Shaping a nanobody against the protein component of ribonuclease P

The target was the protein component of ribonuclease P from a gammaproteobacterium, part of the enzyme that trims the 5′ leader from precursor tRNA. The site spanned a helix, neighbouring strands and a loop.

Target sequence: MAGLAHDFPVTRRLHERATYDWVFKHTEYRHHDKCFMVLASRGKSEQGRLGVIVGKSNINKAVCRNRFKRITREAFRKTSNHYLDIIVLAKSQGDSLSKQDLCERLTLAFNKLIQKSEDKRDQALRD

Starting nanobody: QVQLQESGGGLVQAGGSLRLSCAASGSTLSDYLVGWYRQAPGKEREFVAGILLEDFTVYADSVKGRFTISRDNAKNTVYLQMNSLKPEDTAVYYCAVASYSLILDFVNGGGRGFYWGQGTQVTVSS

Predicted complex (target, then binder):
């Protein structure tokens, strides 16, 4: 229904254990950053989905973990339409950046992976 | 079934170093989340370090900067290099592996549903 158009609803979240297992084992696209890692695989959903993994071994304080998750979800909502299942893994330096810097780096990472997936699809169609 | 064999434990003086090994048979370690845990007498087992994928690592705060986890896929072995050892590092150290489906439990130091080795004793004298 229309009431969830601006939210990060459950349907946009990776929460199935099998889907996490699939993305880890069949990662098609990777992006490394000093503060995080991004993995992506082509999903079965009609829209892109996001899983954010922030362990307390890497980011100790809960407020900092929730901040990382919130910023990552905000960056993800701004992405164009795609069919990727994306996992973001926070590294120990993941709480060291300003909101603006983290959002910019995540946006860059997401856009690179989306572009790679579009380029690969375009090549498969020519073949 | 996966079988895990830890080695490299022993007695060492405070400030010293040890390198633990976890060799696997029956499965390829690169297909799993791999972690080191420890249990001191009278205490609950606690997470020490973990490795997933090729080089994504996590550490407990108490060992950051002193311990390094690494993997050698050709030997199907995971290592824990322990430097600057302290008496409070004295414990039985366990290697554990888990399916990637347990990633959320793993990054939070959980151990439910994991496969465990027999353990190796590390004793740090003052």

All structures and effects described here came from computation, not from experiment. Residues are numbered sequentially along each chain, without an antibody numbering scheme.

At the start, the nanobody's CDR2 lay against target F24 on the helix and M37, L39 and L89 on the strands. CDR3 covered target Y20, D21, F24 and I53 and formed a salt bridge with R17, while framework residues hydrogen-bonded to the target loop. Each candidate was compared with the parent sequence, meaning the best design up to that point. Mutations always refer to the nanobody.

The first candidate, L53Q in CDR2, brought a predicted gain. Glutamine kept leucine's packing against target F24 and L39 and added a hydrogen bond to the F24 backbone, while the nanobody's adjacent E54 formed a salt bridge with target R30. An amide probably suited this border between greasy and polar surface. The mutation entered the parent sequence.

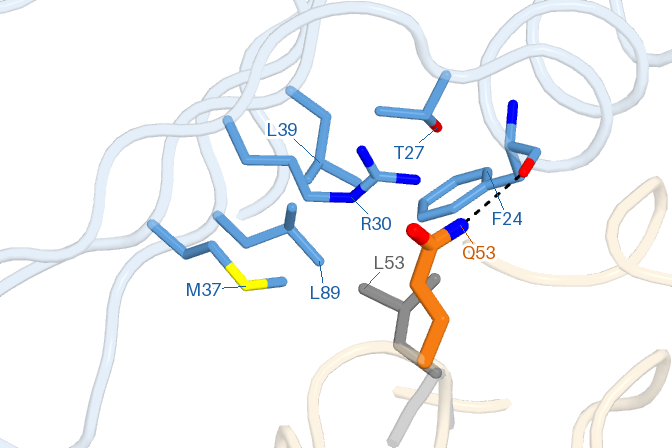
L53Q near target F24, R30 and L39, with the old side chain gray, the new one orange and target residues blue. Throughout, dashed lines are the polar contacts of just the one model drawn; some don't hold up in repeat predictions, and the text doesn't count them.

Y59H in CDR2 made no appreciable difference. Tyrosine only grazed target S57, and histidine only grazed S57 and N58, so little was at stake.

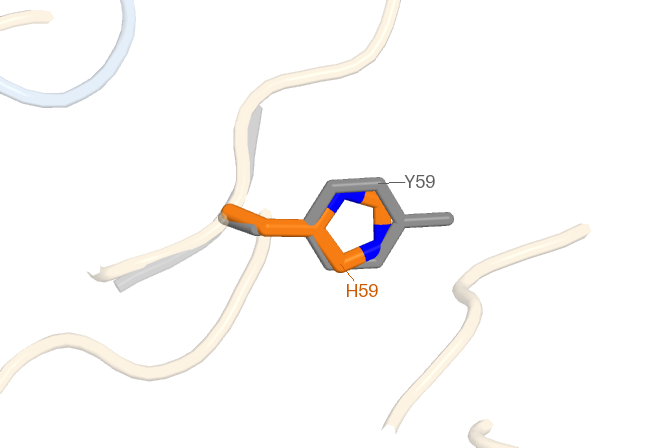
Y59H, with no target residue close enough to be drawn.

Q53I + I103Y produced a large predicted loss. Isoleucine still rested on target F24 and L39 but could not make the backbone hydrogen bond. In CDR3, I103 had nestled against target Y20, F24 and I53; tyrosine kept only I53 of these and hydrogen-bonded to target N58. Either mutation could have done the damage.

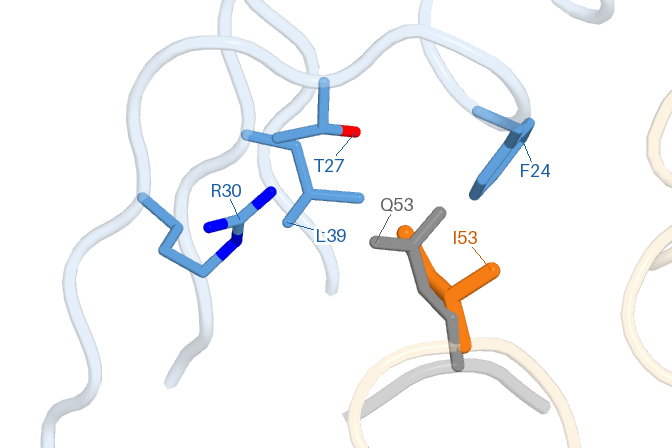
Q53I with target F24, T27, R30 and L39.

A large predicted loss also followed E54W + V107H. The nanobody's E54 had paired with target R30 and hydrogen-bonded to H32, and its V107 had lain against target I53 and G55. The candidate could not be placed reliably on the target, so its new contacts were unknown. Losing the charge and adding bulk were both plausible causes.

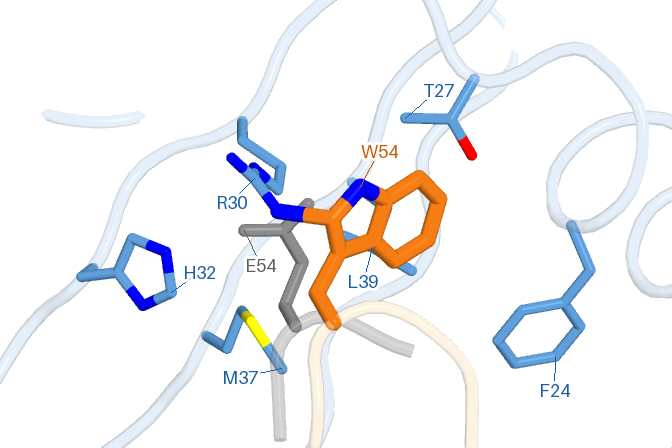
E54W with target R30, H32, M37 and L39.

V58Y in CDR2 left the prediction about level. Valine had merely brushed target S57 and N58, whereas the longer tyrosine lay against N58. The nanobody's F56 meanwhile lost touch with target A90, and the mutation was not kept.

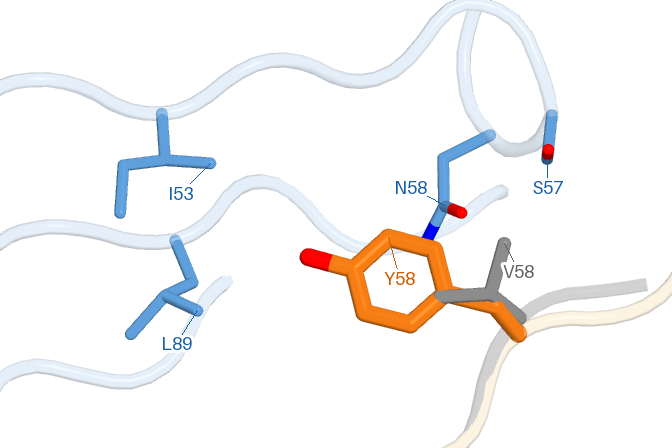
V58Y with target I53, S57, N58 and L89.

For N108Y in CDR3, the result was a predicted loss. Asparagine had hydrogen-bonded to the backbone of target K56. Tyrosine bonded to the V54 backbone instead and leaned on K56 and R65, while the nanobody's L52 left target L89. Accommodating the ring may have disturbed the fit elsewhere.

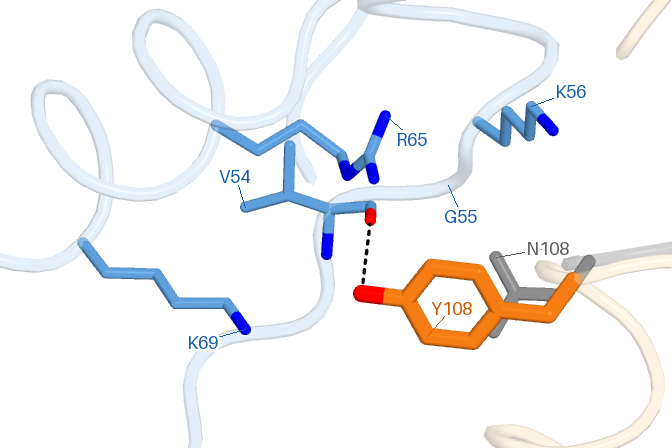
N108Y with target V54, K56 and R65.

V58A was essentially neutral. Alanine skimmed target S57 and N58 just as valine had, suggesting that valine's extra methyl groups contributed little.

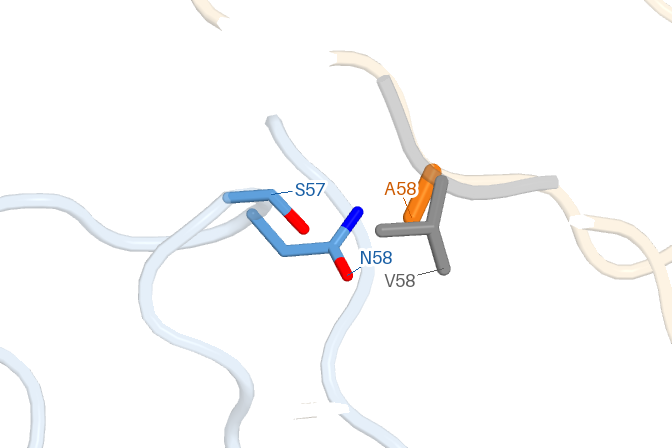
V58A with target S57 and N58.

I103V also changed little. Although a carbon shorter, valine still met target Y20, F24 and I53, so either branched aliphatic residue appeared to fit this hydrophobic patch.

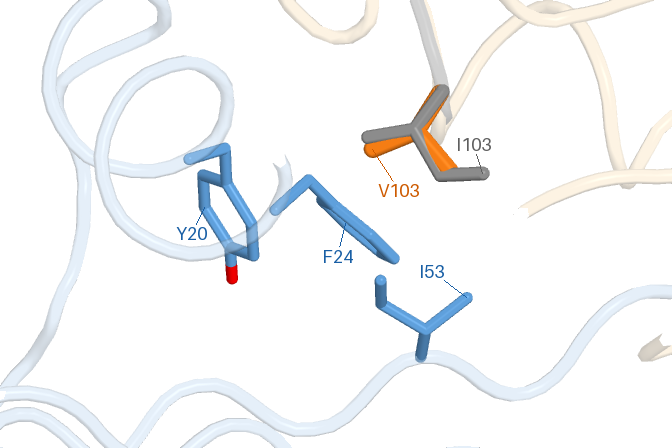
I103V with target Y20, F24 and I53.

With E54D, the prediction held steady. The shorter aspartate no longer reached target M37 but preserved the salt bridge to R30 and the hydrogen bond to H32. The carboxylate seemed to matter more than the length of its tether.

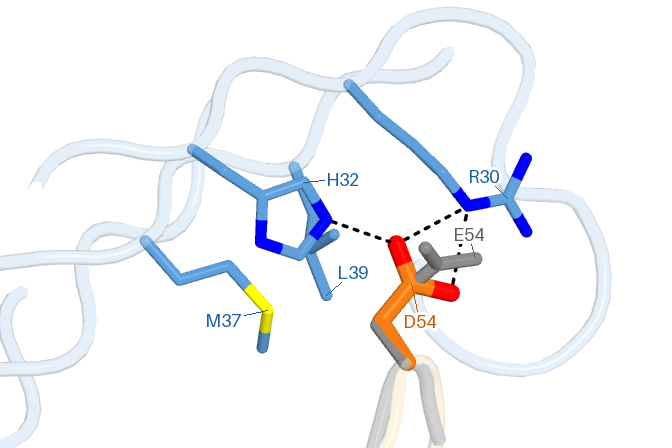
E54D with target R30, H32 and M37.

Q53L + V107L gave a predicted loss. Restoring leucine at 53 removed the hydrogen bond to the target F24 backbone, and the salt bridge from E54 to target R30 disappeared too. Leucine at 107 exchanged packing on target I53 and G55 for backbone hydrogen bonding with S57. Undoing the earlier gain was a likely contributor, though V107L may have shared the cost.

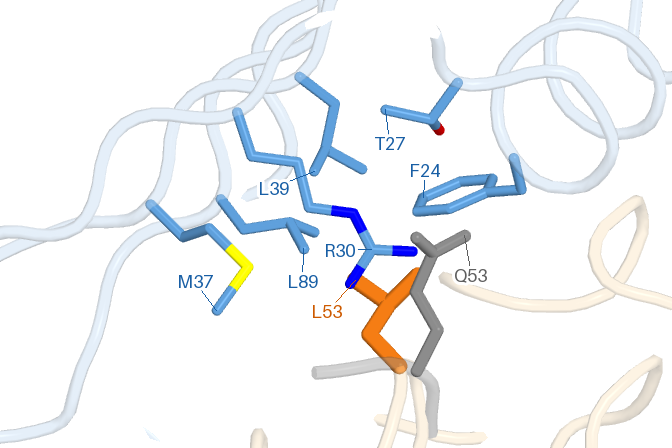
Q53L with target F24, R30, M37 and L39.

Y59Q + I103V came out roughly even with the parent sequence. Glutamine, like tyrosine, hardly reached target S57, and valine again preserved the contacts with target Y20, F24 and I53.

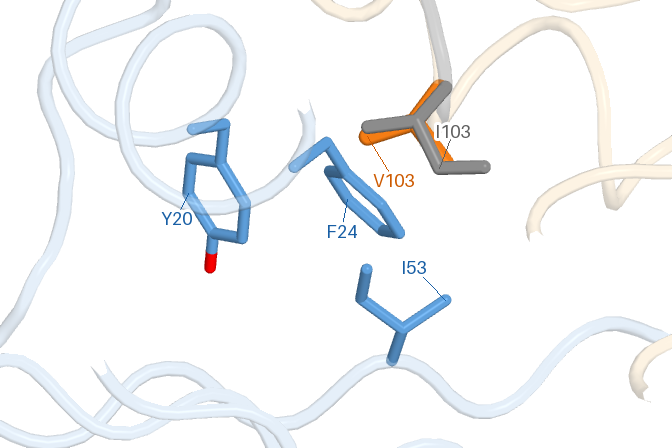
I103V with target Y20, F24 and I53.

V107P had little net effect. Proline gave up valine's hold on target I53 and G55, and hydrogen bonds to the target loop at K56 and N60 vanished. New packing of the nanobody's D31 on target K25, and of its L104 on target Y20, may have compensated.

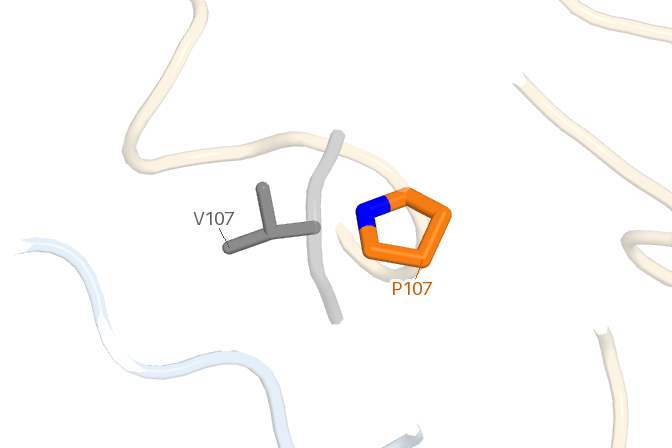
V107P, with the old binder laid onto the new pose and no target residue close enough to be drawn.

F56L in CDR2 caused a large predicted loss. Phenylalanine had spread across target M37, L89, A90 and K91, whereas leucine reached only M37 and L89. The nanobody's E54 also lost its bonds to target R30 and H32. The broad ring probably both covered the strands and steadied the rest of CDR2.

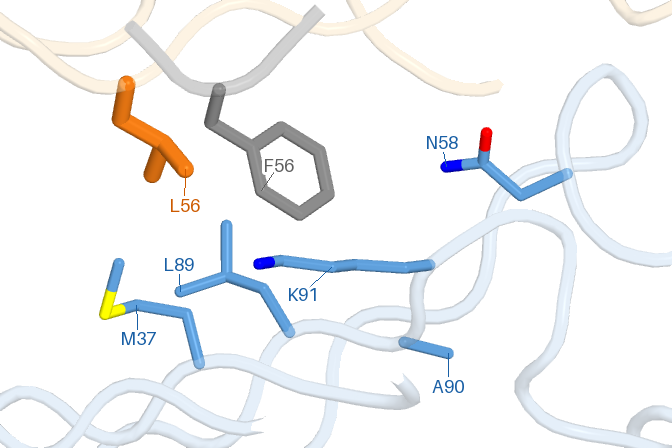
F56L with target M37, L89, A90 and K91.

On its own, I103Y led to a large predicted loss. Tyrosine again abandoned target Y20 and F24, touching I53 and L89 and hydrogen-bonding to N58, while the nanobody's Q53 stopped packing on target F24. The ring was apparently too large for the space that isoleucine and valine occupied. This mutation could therefore have sufficed to explain the earlier Q53I + I103Y result.

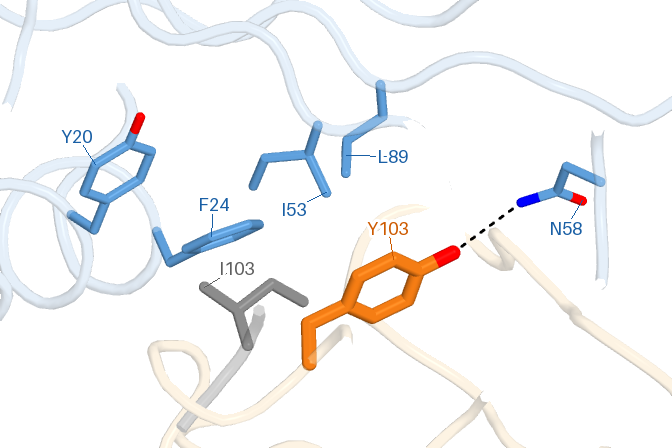
I103Y with target Y20, F24, I53, N58 and L89.

T57E in CDR2 registered a predicted loss. Threonine had scarcely touched target N58, and glutamate found no lasting partner. The nanobody's Q53, however, lost its hydrogen bond to the target F24 backbone, hinting at an indirect effect on the shape of CDR2.

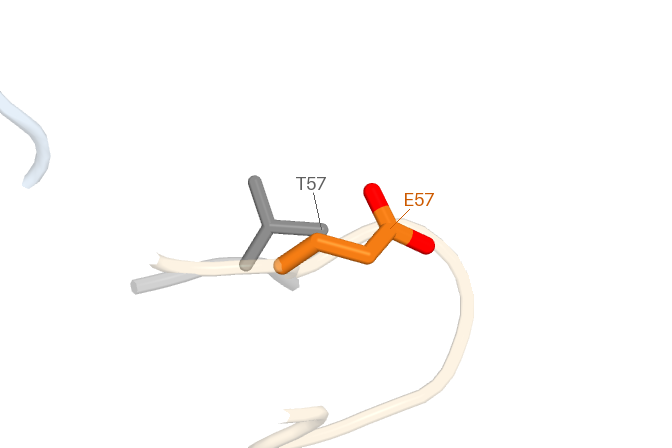
T57E, with no target residue close enough to be drawn.

A98G, near the base of CDR3, yielded a predicted gain and joined the parent sequence. Neither residue made steady contact with the target, so the contacts did not explain the result. Glycine may have let the loop settle more comfortably.

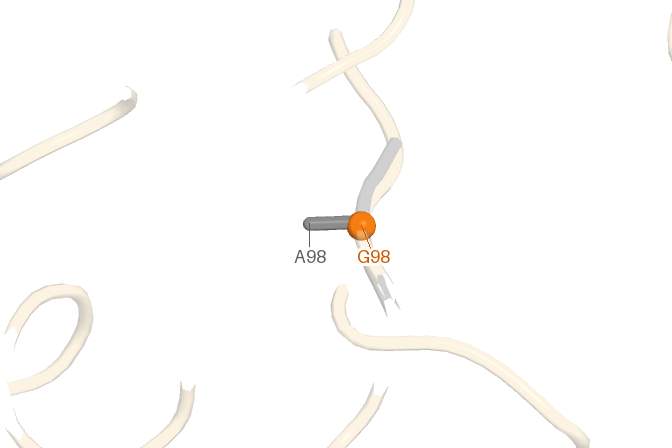
A98G, with no target residue close enough to be drawn.

L33I + V58Y delivered a predicted gain, and both were carried forward. Position 33 in CDR1 made no steady target contact with either residue, while tyrosine again lay against target N58. Elsewhere, the nanobody's L104 moved from target I53 to Y20, its L52 met target F24 and its D105 paired with target R17, though its N108 let go of target K56. V58Y alone had been neutral in an earlier parent sequence, but L33I was never tested alone, so neither could take the credit.

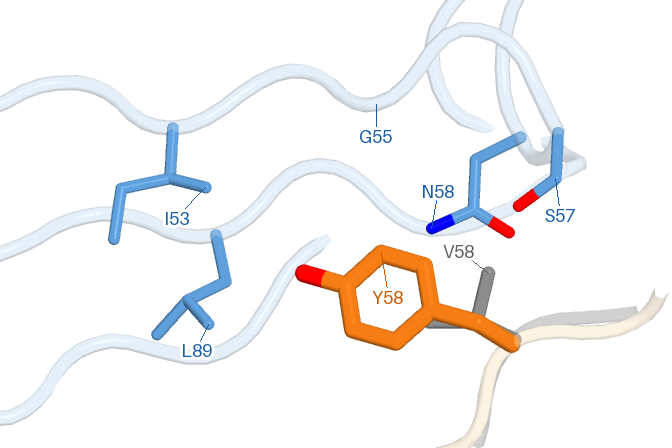
V58Y with target I53, G55, S57, N58 and L89.

Y100T + S101K in CDR3 resulted in a predicted loss. Threonine still touched target F24 and hydrogen-bonded to D21, but no longer packed on D21 as tyrosine had. Lysine lay against target R17 and D21, and the backbone hydrogen bond from position 101 switched from R17 to D21. Losing the ring or placing a positive charge beside an arginine could each have hurt.

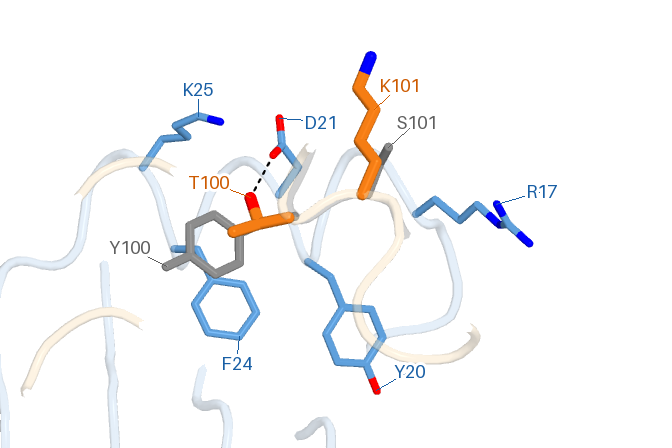
Y100T + S101K with target R17, Y20, D21 and F24.

The best design overall carried L33I + L53Q + V58Y + A98G. It showed a large predicted gain over the starting nanobody, and its interface was modelled with confidence.

Final nanobody: QVQLQESGGGLVQAGGSLRLSCAASGSTLSDYIVGWYRQAPGKEREFVAGILQEDFTYYADSVKGRFTISRDNAKNTVYLQMNSLKPEDTAVYYCAVGSYSLILDFVNGGGRGFYWGQGTQVTVSS

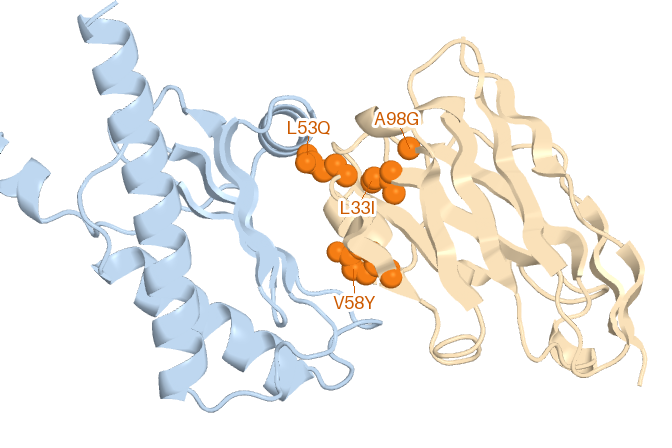
The final complex, with the target pale blue, the nanobody pale orange and the side chains that differ from the start as orange spheres.

For this target, the predictions favored a compact aliphatic residue, isoleucine or valine, at nanobody position 103 against target Y20, F24 and I53, and phenylalanine at 56 across target M37, L89 and K91. They favored glutamine at 53, able both to pack and to bond to the target F24 backbone, and an acidic residue at 54 facing target R30 and H32. Along the helix, the best design retained the nanobody's Y100, S101 and D105 against target D21, F24 and R17, although these were not tested individually. Glycine at 98 and the pairing of I33 with Y58 were favored for less clear reasons, while positions 58 and 59 tolerated varied side chains. The predictions argued against tyrosine at 103 or 108, leucine at 56 and glutamate at 57 and, more tentatively, against replacing the acid at 54 with a bulky ring.